A phenylalanine near the start of a helix, just past a loop bearing a glutamate and an aspartate, was the most distinctive residue of this site. The target was the ribosome-associated translation inhibitor RaiA from Candidatus Doudnabacteria, or possibly one domain of it, and the binder was a 117-residue nanobody.

Target sequence: MKIAIKGTNLQLTSSIKQYVEEKVGNLDKYLKHVIEAKVELEKDRHHHTGDVMRAEVMLVLGSKILRADASSEDIFASVDLVIPKLKEQISKFKDKRETLKRRGARSAKKKF

Starting nanobody: QVQLQESGGGLVQAGGSLRLSCKASGITLSGYLTTWYRQAPGKERELVALITSKGTTETVDSVKGRFTISRDNVQNTVYLEMNNLKPEDTAVYYCNARIRNEPLYYWGQGTQVTVSS

The two are predicted to dock like this:
């Protein structure tokens, strides 16, 4: 998949870019035909709680978008936290798509 | 030399509890991002919980309310308290520490957790 990374109030170092590309790129194993992953990494300066590092990932599948975000004190931690949220959305998306197809549907995993 | 040593795994009945420990030498965990991962047979390694250098904790939704991560700075140890264990929690659990300002991670060897029904 193509991965586009945007930083807001945050320097995109090679270490950050490589980390994002590894973690987001591995989502190809779970969902085919992702046109693009749009990643936004943001540092929000807040004097009460210190800096808040936000990671947002949008998986573009033509007319459908799967999106998740996470925030923490550490940008690498925020990237780590967004991945399981996206995996859950991928699972729900695949289950819904299989139900709509009817015939030859893959086994729908129990949701509960 | 940096070493992370996990302990506290074992066999437990469903509904039971375990506490995993990740003891570090060669680094001081309070200055690092420490993460617990797990890997079930035939699955990829997945994030379970993390604690930042400031002590902020996060857990994934699948274990929220059942698992708690904490750090003891005196013992230089990070814990994973696991309650109400389920068979789907069966996995090898790994401790990971990420160095600030360096592209280096340290991995432990892992500890096996087996939850029987």
């Amino acid at each position: 998949m193509k991965i586009a990374i945007k930083g807001t109030n945050l320097q995109l170092t090679s270490s950050i870019k490589q980390y994002v590309e590894e973690k987001v790129g591995n989502l190809d194993k779970y969902l085919k035909h992702v046109i693009e992953a749009k990643v936004e990494l943001e540092k929000d300066r807040h004097h009460h709680t210190g800096d808040v590092m936000r990671a947002e990932v949008m998986l573009v599948l033509g007319s459908k978008i799967l999106r998740a975000d996470a925030s923490s004190e550490d940008i690498f931690a925020s990237v780590d936290l967004v991945i399981p949220k996206l995996k859950e959305q991928i699972s729900k998306f695949k289950d819904k798509r299989e139900t709509l197809k009817r015939r030859g549907a893959r086994s729908a995993k129990k949701k509960f | 030399q940096v070493q992370l040593q996990e302990s506290g795994g074992g066999l437990v009945q469903a509904g039971g509890s375990l506490r995993l420990s990740c003891k570090a030498s060669g680094i001081t965990l309070s200055g690092y991002l420490t993460t617990w991962y797990r890997q079930a047979p035939g699955k990829e390694r997945e994030l379970v919980a993390l604690i930042t250098s400031k002590g902020t904790t996060e857990t994934v939704d699948s274990v929220k309310g059942r698992f708690t991560i904490s750090r003891d700075n005196v013992q230089n140890t990070v814990y994973l308290e696991m309650n109400n264990l389920k068979p789907e929690d069966t996995a090898v659990y790994y401790c990971n520490a990420r160095i600030r300002n360096e592209p280096l991670y340290y991995w432990g060897q892992g500890t096996q957790v087996t939850v029987s029904s």

All structures and all effects on binding described here were computed, and none was measured. Residues are numbered sequentially along each chain, not by an antibody scheme. Each design was made from, and compared with, the best one so far, called the template. The first template was the starting nanobody, which could not be placed on the target with confidence.

## Design 1: K54S/R98F

The binder with K54S/R98F was predicted to bind the target less avidly than the template. The pair removed positive charges from CDR2 and CDR3, substituting a small hydroxyl and an aromatic ring. Neither binder had a reliable pose, so contacts could not explain the decline, and neither replacement could be blamed alone. Both were dropped.

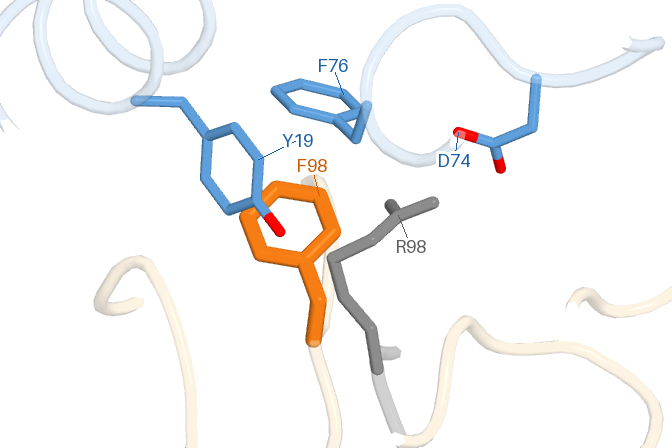
R98F near target Y19, D74 and F76, with the old side chain in gray, the new one in orange and the target's residues in blue. Only one of the repeated predictions is pictured each time, with dashes for its possible hydrogen bonds; a bond that most other predictions lack is treated as absent in the text.

## Design 2: L50E

Following L50E, the complex was predicted to be less stable. A hydrophobic side chain in CDR2 became a carboxylate, which is costly to shield from water. With the pose uncertain before and after, the cause remained open. The template kept L50.

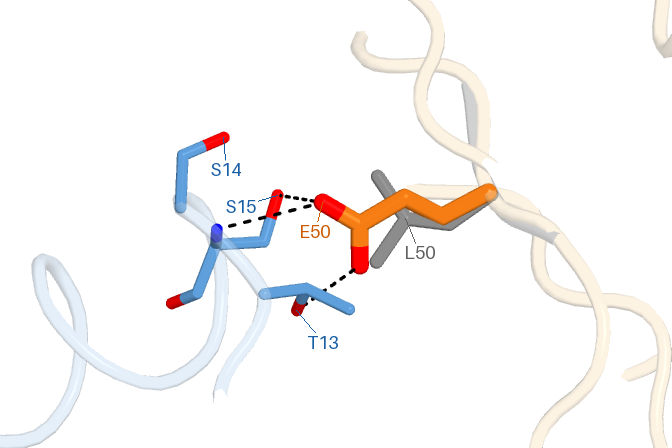
L50E near target T13, S14 and S15, with the old binder laid onto the new pose.

## Design 3: L33Y

L33Y was predicted to be roughly neutral for binding. This CDR1 position gained a larger ring and a hydroxyl, but the nanobody still had no dependable placement from which to read contacts. L33 stayed.

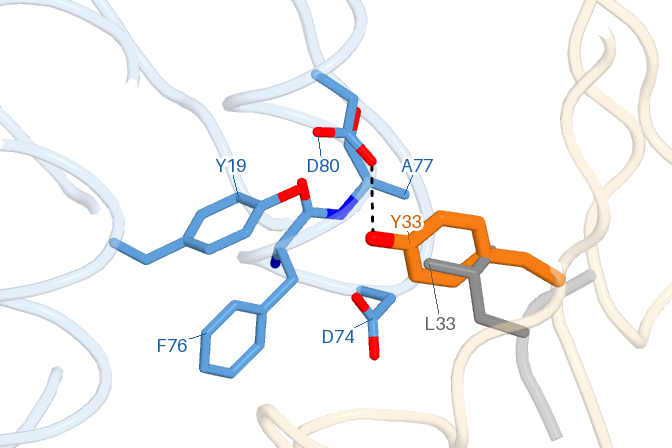
L33Y with target Y19, D74, F76, A77 and D80.

## Design 4: E58Q

E58Q left the nanobody a stronger binder in the prediction, and a confident pose emerged. In CDR2, Q58 hydrogen-bonded to the backbone of target S71, in a strand, and rested against target L81, in a helix. Glutamine is about the size of glutamate, but is uncharged and can donate a hydrogen bond. That probably suited a surface with an available backbone group and several acidic residues nearby. This design became the template.

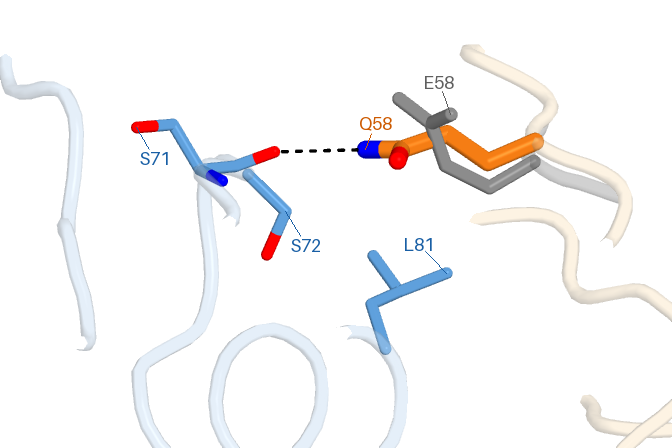
E58Q with target S71, S72 and L81.

## Design 5: Q58F

The binder with Q58F was expected to bind less avidly than the template, and its placement became uncertain. A phenyl ring might in principle lie against target L81, but it cannot reproduce the hydrogen bond to target S71. Taken with the glutamate result, this suggested that the position needed a neutral polar group. Q58 was retained.

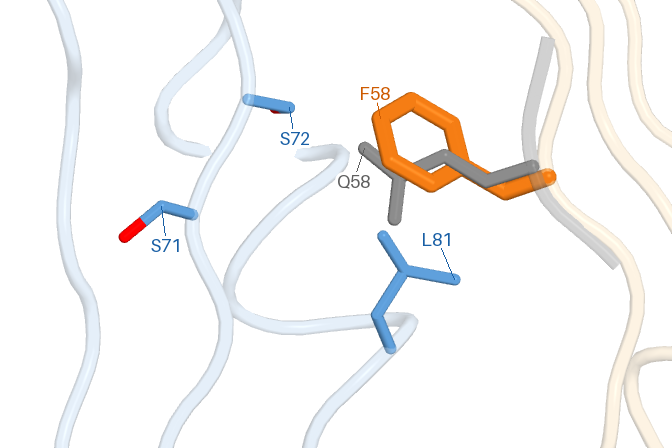
Q58F with target S71, S72 and L81.

## Design 6: N101Y

Following N101Y, the modelled complex was less stable and no longer had a well-defined pose. In the template, N101 of CDR3 hydrogen-bonded through its main chain to target D74 and through its side chain to the backbone of target I75. Tyrosine was probably too large to put a polar group where the short amide had been. It was discarded.

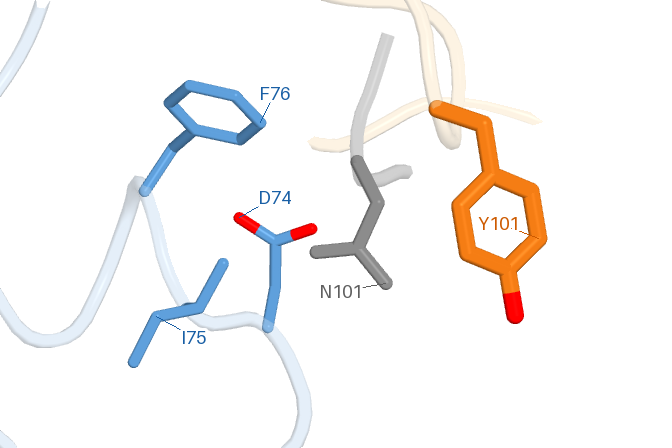
N101Y near target D74, I75 and F76, with the variant laid onto the earlier design's pose.

## Design 7: N101D

N101D was predicted to be unfavorable for binding, and again the pose could not be trusted. Aspartate preserves the shape of asparagine, so bulk was an unlikely explanation. More plausibly, the loss of the amide disrupted the bond to the backbone of target I75, while the new negative charge lay close to target D74. The template kept N101.

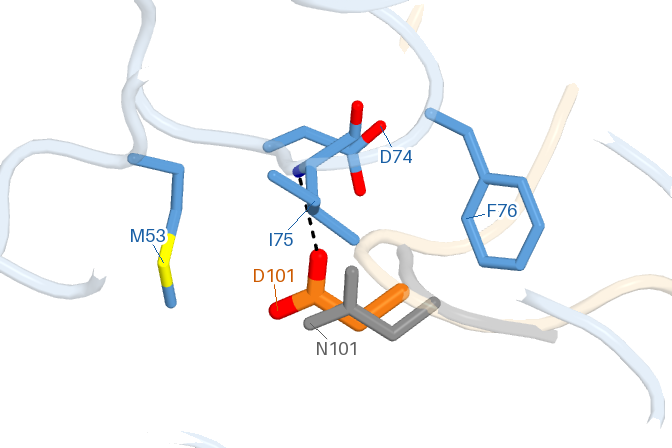
N101D with target M53, D74, I75 and F76.

## Design 8: T56S

T56S left the nanobody about as good a predicted binder as before. T56 in CDR2 had only grazed target E73, and the smaller serine made no lasting contact. Elsewhere, binder E44 lost its hydrogen bond to target Y30, and binder R98 came away from target Y19. Neither those contacts nor the threonine methyl seemed to matter much in this template, which kept T56.

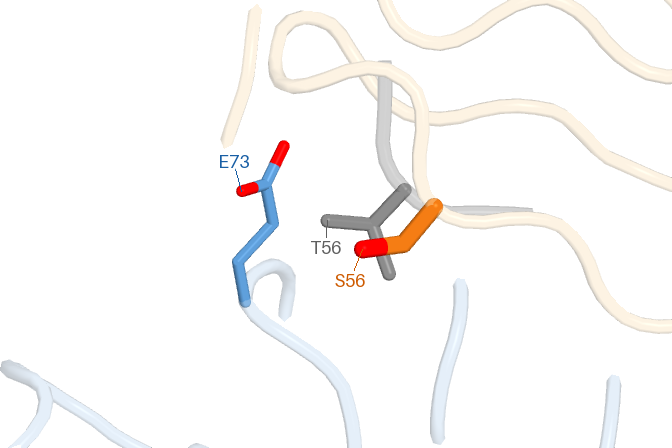
T56S beside target E73.

## Design 9: N101G

The binder with N101G was predicted to bind less avidly than the template, with no reliable placement. Glycine adds neither bulk nor charge, so the result suggested that asparagine contributed something of its own, most likely the bond to the backbone of target I75. Extra flexibility in CDR3 may also have played a part. The replacement was not kept.

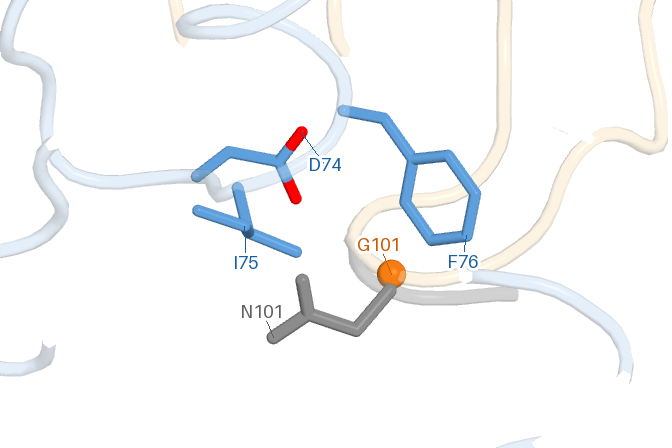
N101G with target D74, I75 and F76.

## Design 10: K54H/R98I

Following K54H/R98I, the complex was predicted to be far less stable, and the pose became indeterminate. Binder K54 had lain against target E73, and binder R98 against the rings of target Y19 and F76. Both long, positive side chains gave way to shorter, largely uncharged ones, which may have cost reach and attraction to the acidic loop. Their separate effects were unknown, and both were dropped.

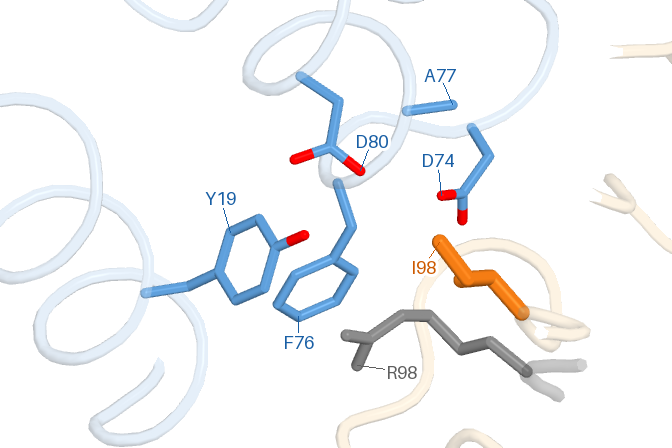
R98I with target Y19, D74, F76, A77 and D80.

## Design 11: T52S

T52S was predicted to be favorable for binding. T52 in CDR2 had both touched and hydrogen-bonded to target E73, whereas serine only touched it, so the local contacts did not explain the gain.

The wider interface shifted, however. Binder Y37 met target D80, binder E44 met target N26, and binder R98 formed a salt bridge with target D74. Binder L33 left target A77, binder K54 left target E73, and the hydrogen bond from binder E44 to target Y30 was lost. Removing a methyl may have let the nanobody settle differently. This design became the template.

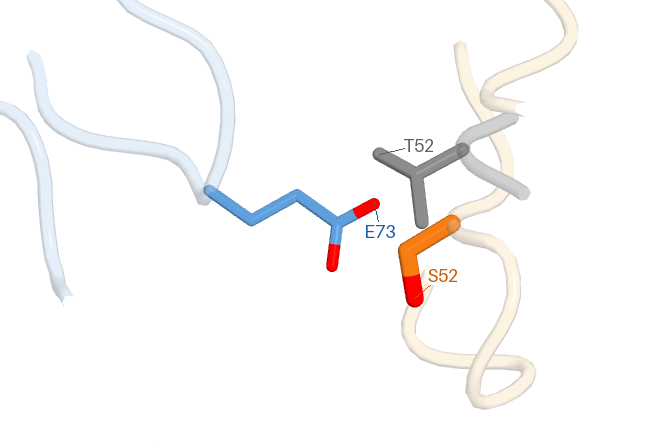
T52S beside target E73.

## Design 12: L33R

L33R left the nanobody a far weaker predicted binder, without a dependable pose. L33 in CDR1 had rested on target D74, so a positive charge might have seemed a natural partner. Perhaps the long, strongly hydrated arginine could not be accommodated there. Uncharged tyrosine had been tolerated, although only in a template whose pose was uncertain. L33 stayed.

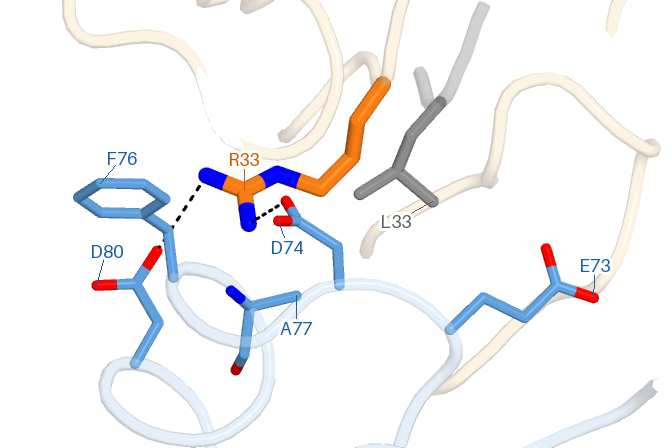
L33R with target E73, D74, F76, A77 and D80.

## Design 13: N101G

The binder with N101G, now made in the S52 template, was expected to bind less avidly than that template. Here N101 lay against target M53 and D74 and hydrogen-bonded to the backbone of target E73 and I75. Glycine preserved only the main-chain bond to D74.

Binder S53 gained a hydrogen bond to target E73 and binder R98 packed against target D74, while binder S52 lost touch with E73. These adjustments apparently could not make up for the missing amide, and N101 was retained.

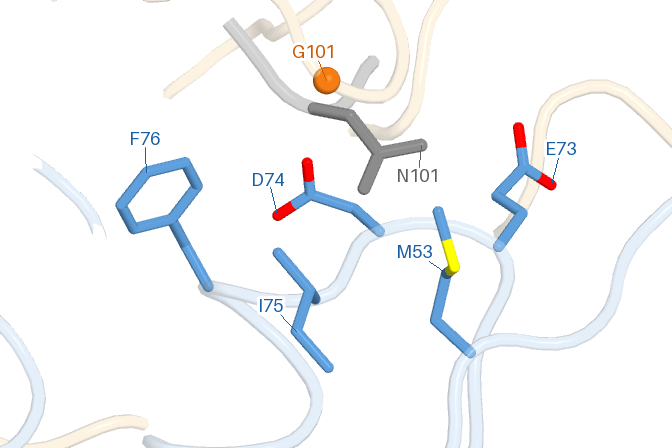
N101G with target M53, E73, D74, I75 and F76.

## Design 14: S53N

Following S53N, the modelled complex was about equally stable. S53 in CDR2 had merely brushed target E73, and asparagine found no consistent partner. The position seemed peripheral enough to accept either small polar residue. The template was unchanged.

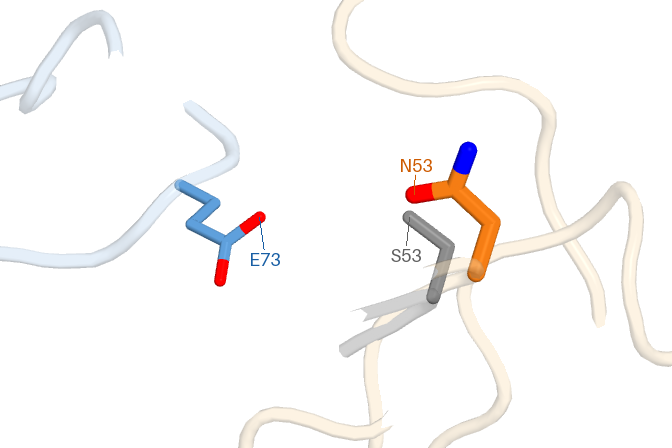
S53N beside target E73.

## Design 15: T57I/Y105Q

T57I/Y105Q was predicted to be favorable for binding. Neither position 57 in CDR2 nor position 105 in CDR3 made steady contact with the target, before or after, so the contacts offered no explanation. An indirect effect on loop shape was possible, but could not be assigned to either replacement. Both entered the template.

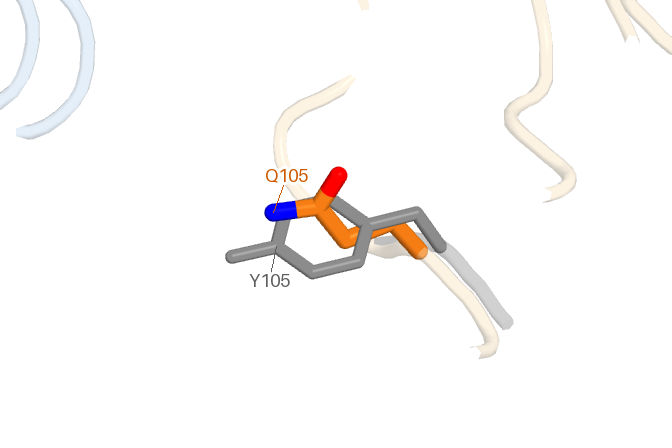
Y105Q, with no target residue close enough to be drawn.

## Design 16: S52T

S52T left the nanobody a weaker binder in the prediction. Serine and threonine both sat against target E73, so no change in contact accounted for the loss. The reversal did agree with design 11, suggesting that the branched side chain fitted this part of CDR2 less well. S52 stayed.

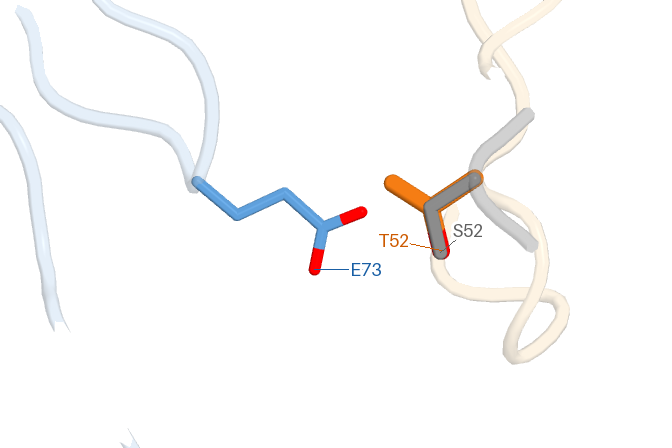
S52T beside target E73.

## Design 17: R100Q

The binder with R100Q was predicted to bind more avidly than the template. R100 in CDR3 had lain against target E73 and D74 without forming a salt bridge. The shorter glutamine hydrogen-bonded to E73, and binder T56 gained a hydrogen bond to the same residue. Well-placed neutral donors appeared to serve this glutamate better than a positive charge that was merely nearby. This design became the template.

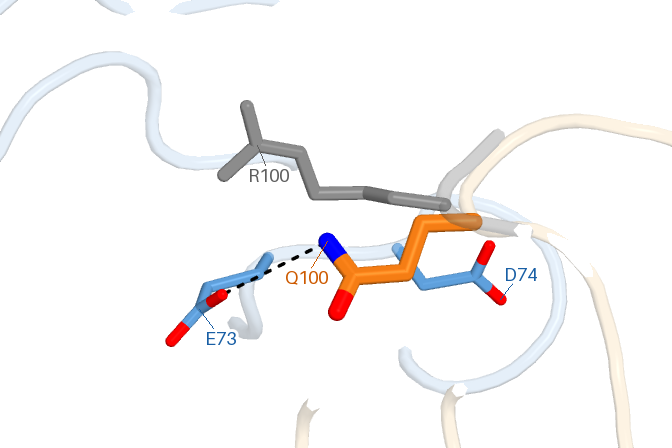
R100Q with target E73 and D74.

## Design 18: N101M

Following N101M, the complex was predicted to be far less stable. Methionine kept the main-chain bond to target D74 and packed against target L10, M53 and I75, but the bonds to the backbone of E73 and I75 disappeared. Binder T56 also lost its hydrogen bond to target E73, and binder Q58 left target S72. Hydrophobic contact seemed a poor exchange for the amide's bonds, in keeping with every other replacement at this position. N101 was retained.

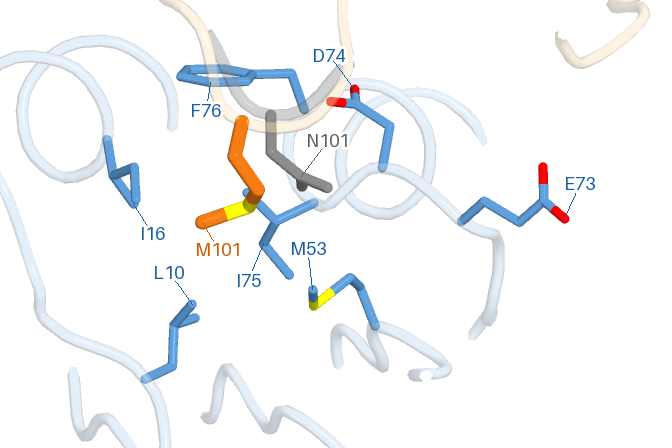
N101M with target L10, I16, M53, E73, D74, I75 and F76.

## What the target wanted

The best binder overall was design 17, carrying T52S/T57I/E58Q/R100Q/Y105Q. Its predicted binding was far better than that of the starting nanobody, and its modelled interface was confident.

Final nanobody: QVQLQESGGGLVQAGGSLRLSCKASGITLSGYLTTWYRQAPGKERELVALISSKGTIQTVDSVKGRFTISRDNVQNTVYLEMNNLKPEDTAVYYCNARIQNEPLQYWGQGTQVTVSS

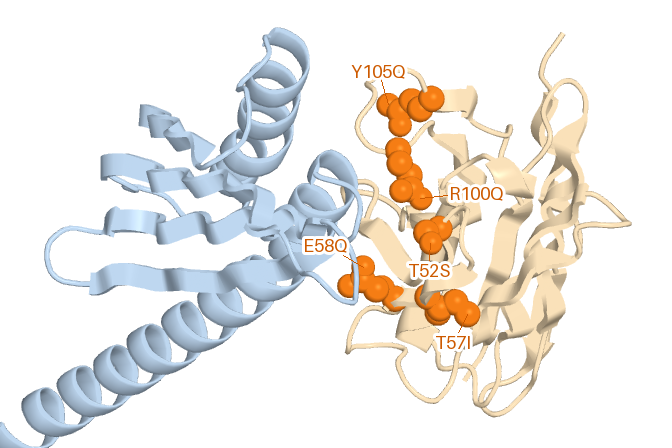
The whole final complex, with the target in pale blue, the binder in pale orange and the side chains that differ from the start as orange spheres.

The predictions favored neutral hydrogen-bonding groups along the target's stretch from S71 to I75. Binder N101 bonded to the backbone of E73 and I75 and, through its own main chain, to D74, while also touching target M53. Binder Q58 bonded to the backbone of S71 and lay against S72. In the final model, binder S52, T56 and Q100 all hydrogen-bonded to target E73, and binder L33 rested on D74.

The target's helices supported the rest of the interface. Binder R98 lay against F76, and binder P103 against S15. From the framework, Y37 hydrogen-bonded to target D80, L47 covered target D80 and L81, and E44 formed salt bridges with target K29 and K87 and a hydrogen bond with Y30. None of these binder positions was replaced on its own, so their preferences remained less certain.

Overall, the predictions favored asparagine at binder position 101, glutamine at 58 and 100, serine at 52, and the I57/Q105 pair, with some latitude at 53 and 56. They disfavored every alternative tried at 101, glutamate or phenylalanine at 58, threonine at 52, arginine at 33, glutamate at 50, and replacing K54 and R98 together. Acidic as the target's loop was, the models preferred a small, well-placed polar group there to added positive charge or hydrophobic bulk.